Nanobody variants against a Micromonospora NIPSNAP protein

The site on this Micromonospora NIPSNAP protein mixes exposed tryptophans and aliphatic side chains with many acidic residues. A binder has to cover the oily patches while leaving the nearby carboxylates either solvated or paired.

Target sequence: MLKGLPEVVGVQVVGVLDFYDGPLDGLALYEGHEYWFAAVPEWITGAQVSEPRVLVLHEITAEQAARVWGEHRQLTAFAQGEGDREAWARAWDSRTTCDDAPAVGWFYLPPTYVE

Starting nanobody (VHH): QVQLVESGGGLVQPGGSLRLSCAASGFSERTLRRLWMGWFRQAPGQGLEAVAAILWSSDFTYYADSVKGRFTISRDNSKNTLYLQMNSLRAEDTAVYYCAAQDVSGFGGNYRKIYWGQGTLVTVSS

Folding the sequences together gives this model.
Amino acid sequence: MLKGLPEVVGVQVVGVLDFYDGPLDGLALYEGHEYWFAAVPEWITGAQVSEPRVLVLHEITAEQAARVWGEHRQLTAFAQGEGDREAWARAWDSRTTCDDAPAVGWFYLPPTYVE
Amino acid sequence: QVQLVESGGGLVQPGGSLRLSCAASGFSERTLRRLWMGWFRQAPGQGLEAVAAILWSSDFTYYADSVKGRFTISRDNSKNTLYLQMNSLRAEDTAVYYCAAQDVSGFGGNYRKIYWGQGTLVTVSS
Repeated sequence: MLKGLPEVVGVQVVGVLDFYDGPLDGLALYEGHEYWFAAVPEWITGAQVSEPRVLVLHEITAEQAARVWGEHRQLTAFAQGEGDREAWARAWDSRTTCDDAPAVGWFYLPPTYVE
Repeated sequence: QVQLVESGGGLVQPGGSLRLSCAASGFSERTLRRLWMGWFRQAPGQGLEAVAAILWSSDFTYYADSVKGRFTISRDNSKNTLYLQMNSLRAEDTAVYYCAAQDVSGFGGNYRKIYWGQGTLVTVSS
């Protein structure tokens, strides 16, 4: 477990930006507000690769969340054929991440299915 | 062409101190903002042990129980250099120490890839 961070419950993942065998980063709702989440490497948590992924929840501003949502919509549109691959790759390489924002807690990997 | 280069190992008496350095190069600024870095060690005939880790862009640290209170991980972001200050050294701290880094990005296939330095030997002996 990450020392000094509490486990939090009631986190609802609402936007998945990066993915590898489950969500790696994106946006979540927690206590009525939008937060950034990002994965923690297994060797930090002591988890085996087959065990649930641990994610850290980071407090972000409304402006940061809005930027992330705008980028998410753009990347989704490109994936559905709205642009070319090169434009998608540039948008991906310059995307906003908020792993450096203050952490408030950690939670286990949520289900990969979201409506 | 990511490179991690350790330095600062050597021979020291029990109770002594050493500071290890790890110069990192080849990471983009985007990757550095979300990079985990740390130190592993391997004593002869033993497996790798995670010693300490830090999230590059924040104050989140991890220490193995065996080193808490004696070792301090730190970084200098202006030099892209990770440090391990090792105090009150004991014979059981004798090992090759490796700098390691992991980018948790999934796109491009990098997730679970750990970048390793060459190792630096620390010998604690009378």

Residues are numbered sequentially along each chain, not by an antibody scheme. All structures and effects on binding were computed rather than measured.

With F to I at position 107, in CDR3, predicted binding was stronger than for the starting design. Isoleucine kept the packing on target W88 and W92 and the backbone hydrogen bond to target D18, and added a backbone hydrogen bond to W92. The smaller side chain may have let the loop settle better. The mutation was kept.

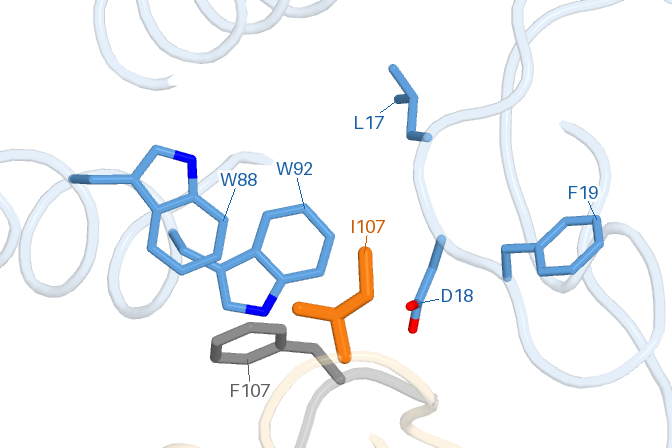
F to I at position 107 near target D18, W88 and W92, with the old side chain gray, the new one orange and target residues blue. Dashes in these pictures mark polar contacts in a single prediction; the text counts only contacts that most of the models share.

With W to Y at position 36 and I to R at position 107, the mutant likely ranked below the best design so far. Y36, in CDR1, still lay against target P41 and I44. R107 stayed on target W88 and W92 but lost isoleucine's backbone hydrogen bonds. Neither mutation could be blamed alone.

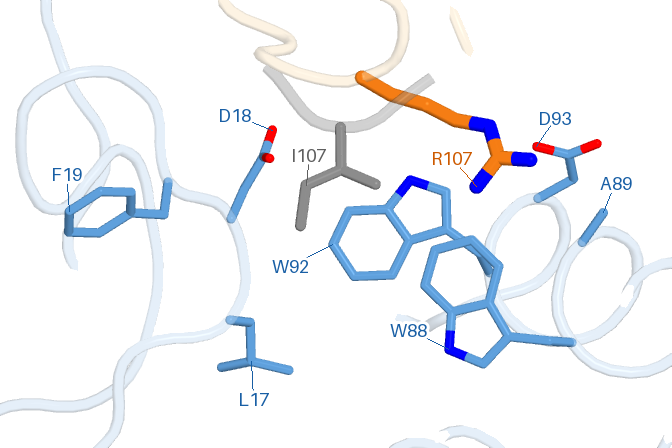
I to R at position 107 near target D18, W88, W92 and D93.

Pairing W to Y at position 36 with F to V at position 60 gave a predicted match for the best design so far. Y36 added target V40 to its contacts with P41 and I44, and V60, in CDR2, touched target L5 and V56 as phenylalanine had. Both patches apparently remained adequately covered. The pair was set aside.

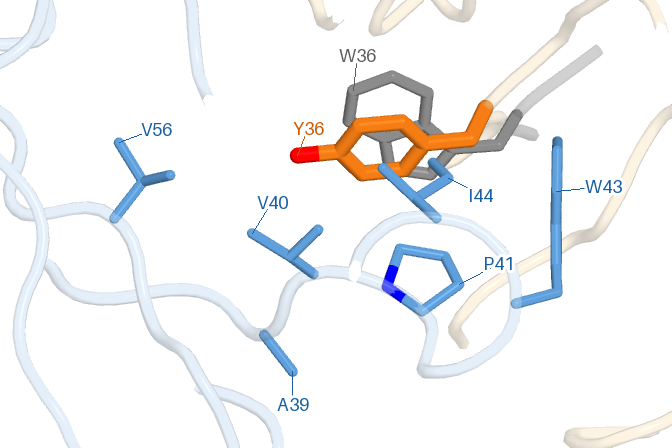
W to Y at position 36 near target V40, P41 and I44.

With G to N at position 106, in CDR3, modelled binding was about the same as for the best design so far. The pose shifted, and binder positions 106 and 107 lost their backbone hydrogen bonds to target D18. New contacts, including binder W36 on target V40, may have compensated. Glycine was retained.

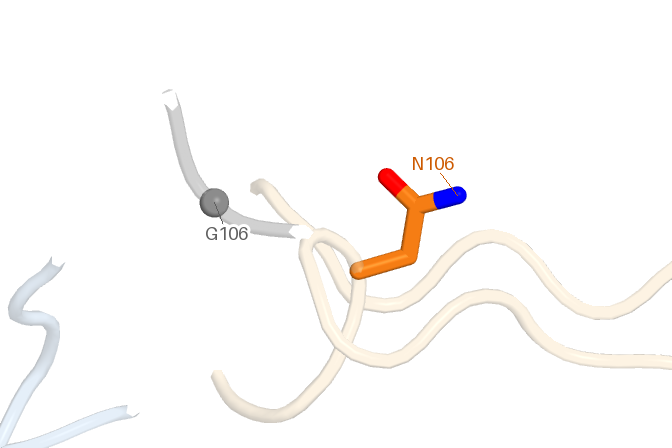
G to N at position 106, with the old binder laid onto the new pose and no target residue close enough to draw.

With I to V at position 114, in CDR3, the mutant likely ranked alongside the best design so far. Isoleucine had rested on target W43, which the shorter valine only grazed, so this contact seemed to contribute little. Isoleucine stayed.

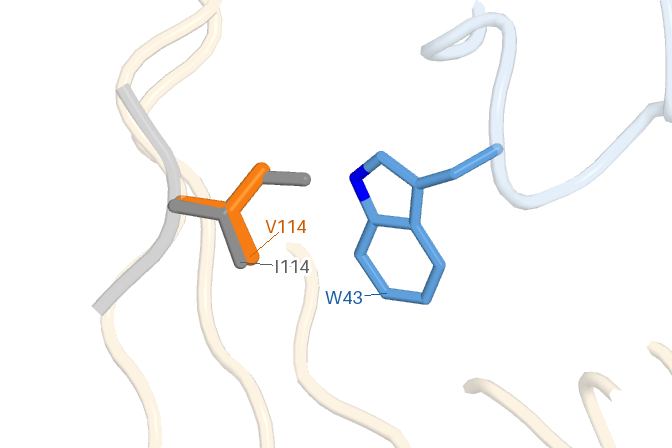
I to V at position 114 beside target W43.

Together, S to N at position 58 and Y to F at position 62, both in CDR2, were predicted to outperform the best design so far. Serine had leaned on target D100, whereas asparagine hydrogen-bonded to the backbone of target D99 and A101. F62 packed on target I44 as tyrosine had. An amide suits exposed loop backbone, although the gain could not be assigned to either mutation alone. Both were carried forward.

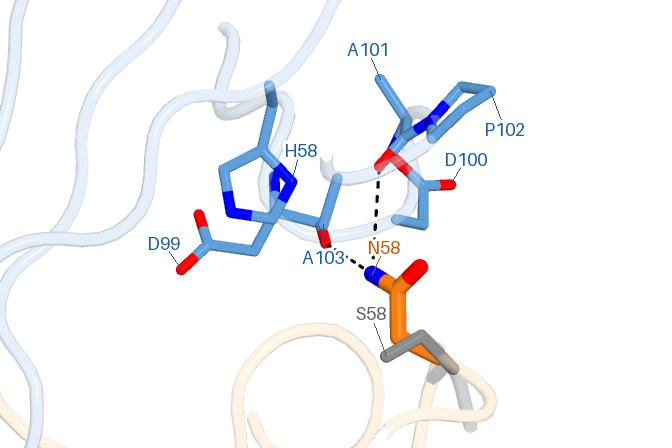
S to N at position 58 near target D99, D100 and A101, with the old binder laid onto the new pose.

With G to F at position 106, predicted binding was weaker than for the best design so far. The backbone hydrogen bond to target D18 disappeared, and the ring found no lasting partner. Binder R112 also traded its salt bridge with target E42 for packing on Y20. Asparagine had lost the D18 bond without penalty, so the bulky ring may have been the difficulty.

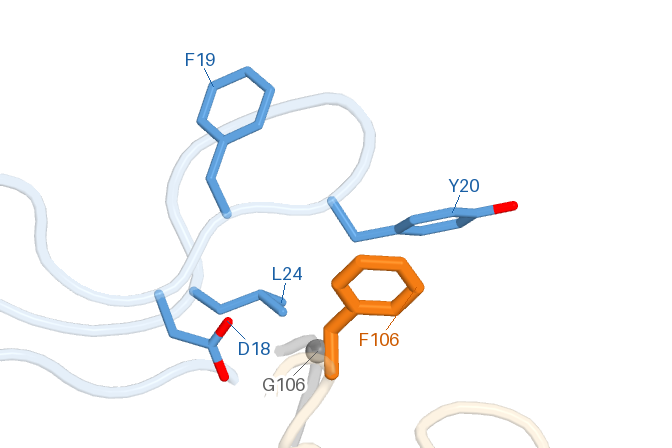
G to F at position 106 near target D18, Y20 and L24.

With R to G at position 112, in CDR3, the mutant likely fell below the best design so far. Arginine had formed a salt bridge with target E42, while glycine made no stable contact. Removing the side chain probably left this surface uncovered and may have loosened the loop.

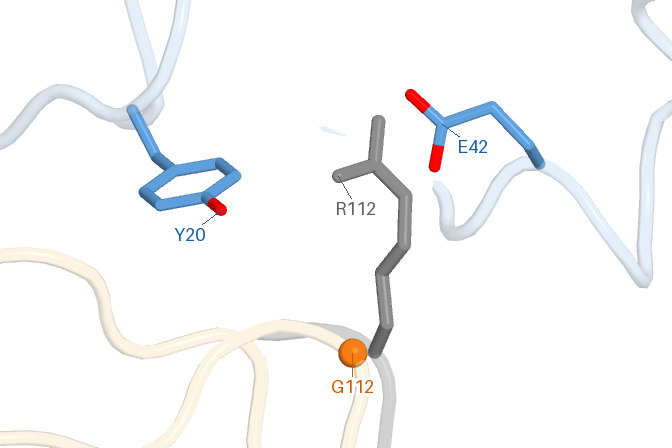
R to G at position 112 near target Y20 and E42.

The combination of F to V at position 60 and I to R at position 107 was predicted to outperform the best design so far. V60 touched target L2 and L5, where phenylalanine had covered L5, V56 and A103. R107 gave up isoleucine's backbone hydrogen bonds but lay along target W88, A89 and W92 and formed a salt bridge with D93. Binder R112 gained another with target D21. Arginine can rest on aromatic rings while reaching a carboxylate, and the earlier R107 mutant had lacked the D93 bridge. Each mutation had appeared before without a gain, so context seemed to matter. Both were kept.

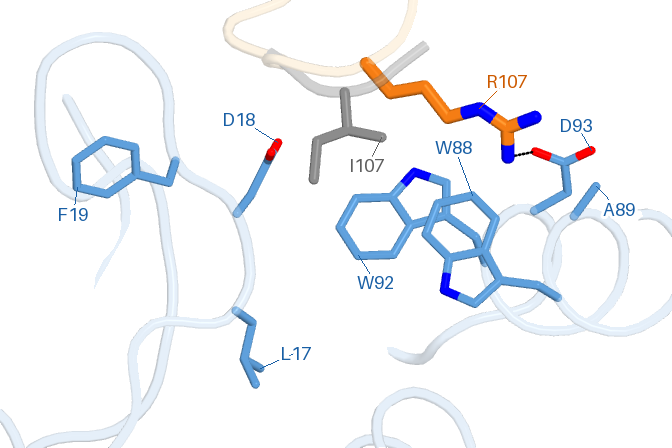
I to R at position 107 near target W88, A89, W92 and D93.

With L to A at position 35 and R to K at position 112, computed binding was about level with the best design so far. Position 35, in CDR1, had no persistent target contact either way. Lysine lost arginine's salt bridges to target D21 and E42 and lay against Y20, suggesting that packing could stand in for charge pairing here. Neither mutation was adopted.

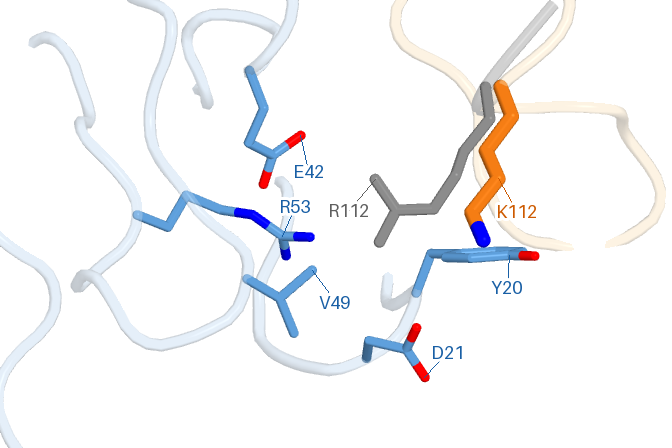
R to K at position 112 near target Y20, D21 and E42.

With R to H at position 34, in CDR1, the mutant likely ranked alongside the best design so far. Arginine had paired with target D25 and touched D99, but also sat near the positive target R95. Histidine simply touched target T97. The lost attraction and relieved repulsion may have cancelled. Arginine was retained.

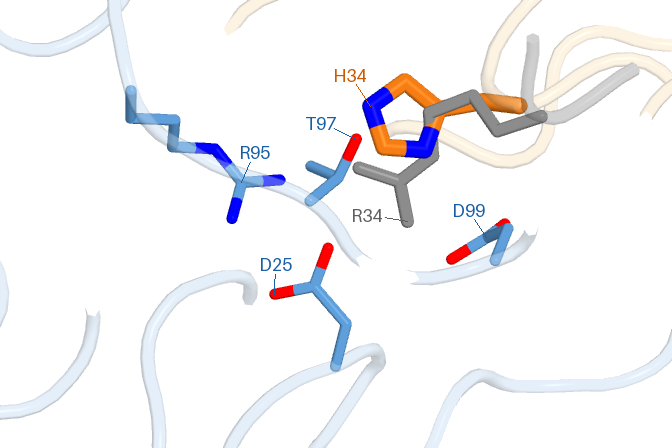
R to H at position 34 near target D25, R95, T97 and D99.

Combining V to W at position 104 with R to V at position 107 was predicted to underperform the best design so far. W104, in CDR3, reached target L24 as well as P41, but V107 lost hold of the target helix bearing W88 and W92. Binder G106 also lost its bond to target D18. The large indole may have displaced the loop.

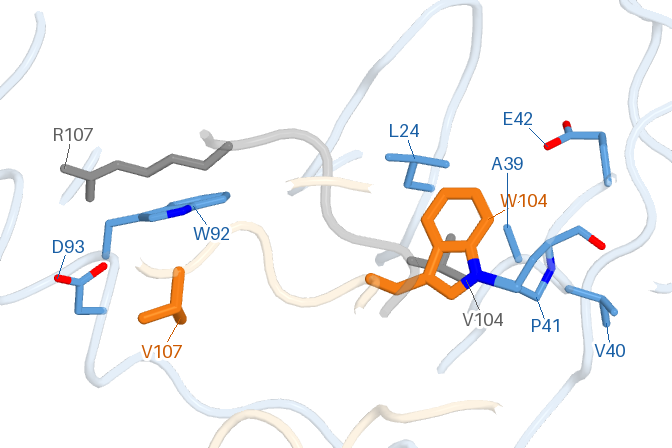
V to W at position 104 and R to V at position 107 near target L24, P41, W92 and D93.

With W to F at position 36 and R to F at position 107, predicted binding was far weaker than for the best design so far. F36 still covered target V40, P41 and I44. F107 stayed on target W88 and W92 and made a backbone hydrogen bond to D18, but lost A89 and the D93 salt bridge. The direction agreed with the first mutant, though the contacts did not explain so large a drop.

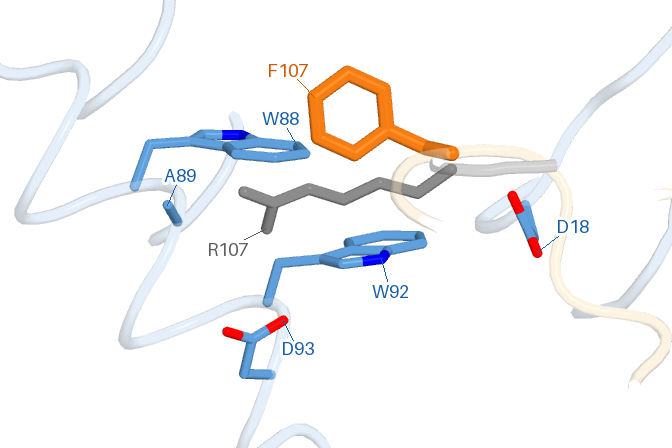
R to F at position 107 near target D18, W88, W92 and D93.

With Y to K at position 111, in CDR3, the mutant likely stood level with the best design so far. Lysine kept the packing on target Y20 and L24, and its salt bridge to target D18 perhaps made up for tyrosine's hydrogen bonds to target E42 and R53. Tyrosine stayed.

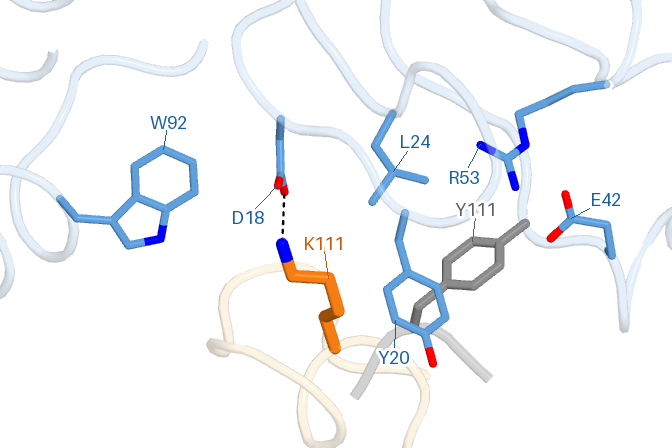
Y to K at position 111 near target D18, Y20, L24 and E42.

Together, V to Y at position 60 and V to L at position 104 were predicted to underperform the best design so far. Both larger side chains touched more of the target, with Y60 adding V56, H58 and A103, and L104 adding A39 and V40. However, binder Q102 came off target P41, and binder R107 lost its bridge to target D93. Extra bulk may have disturbed the fit elsewhere.

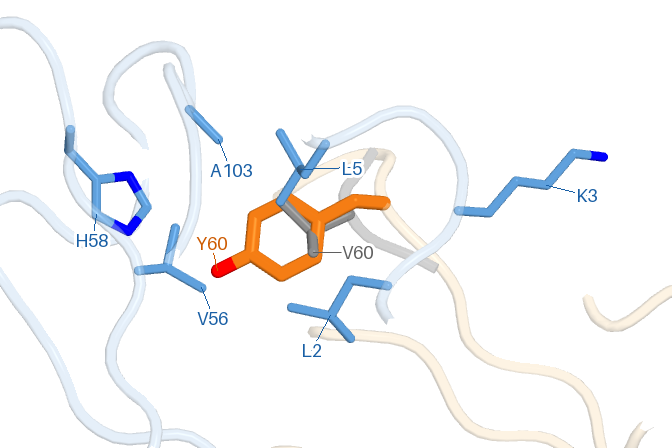
V to Y at position 60 near target L2, L5, V56 and H58.

With R to V at position 107 alone, modelled binding was about the same as for the best design so far. Valine lost the bridge to target D93 but stayed on W88 and W92 and made a backbone hydrogen bond to D18. The bridge therefore seemed replaceable, and W104 became the likelier cause of the earlier decline with V107. Arginine was retained.

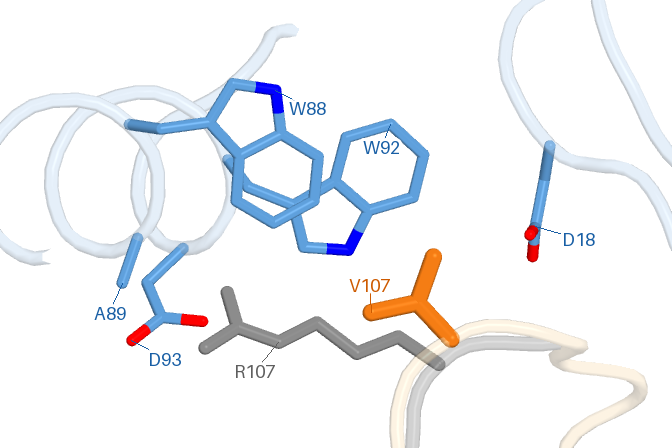
R to V at position 107 near target D18, W88, W92 and D93.

With G to K at position 106, the mutant likely ranked alongside the best design so far. Lysine preserved the backbone hydrogen bond to target D18 and touched Y20, while binder Q102 lost its packing on target P41. A flexible chain was apparently easier to accommodate here than a ring. The mutation was not kept.

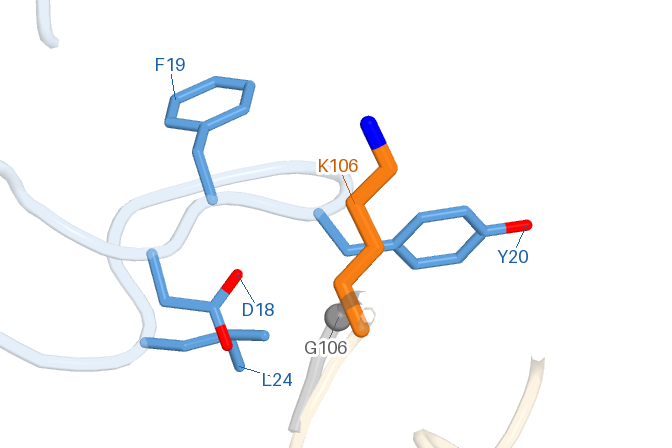
G to K at position 106 near target D18, Y20 and L24.

The best design overall carried N58, V60, F62 and R107, and was predicted to rank far above the start.

Final sequence: QVQLVESGGGLVQPGGSLRLSCAASGFSERTLRRLWMGWFRQAPGQGLEAVAAILWSNDVTFYADSVKGRFTISRDNSKNTLYLQMNSLRAEDTAVYYCAAQDVSGRGGNYRKIYWGQGTLVTVSS

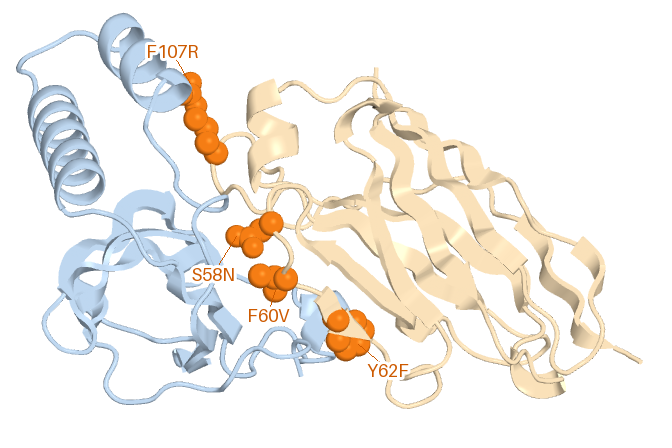
The whole final complex, with the target pale blue, the binder pale orange and the side chains that differ from the start as orange spheres.

The predictions favored a binder that covered the target's hydrophobic patches and offered polar partners at their edges. Binder W36, F40, A53, F62, Q102 and V104 enclosed the target stretch from V40 to I44. Against target W88 and W92, position 107 did best with a branched aliphatic residue or, in a suitable background, arginine. In CDR2, the favored set was an amide at 58 facing target backbone, valine at 60 and phenylalanine at 62, although these were only tested in pairs. Near target Y20, positions 111 and 112 suited long side chains able to pack or pair with acidic residues, and both tolerated lysine.

The predictions disfavored phenylalanine at 106 or 107, glycine at 112, and the combinations that enlarged position 104. No mutant that replaced W36 improved, and touching more target residues did not by itself raise predicted affinity.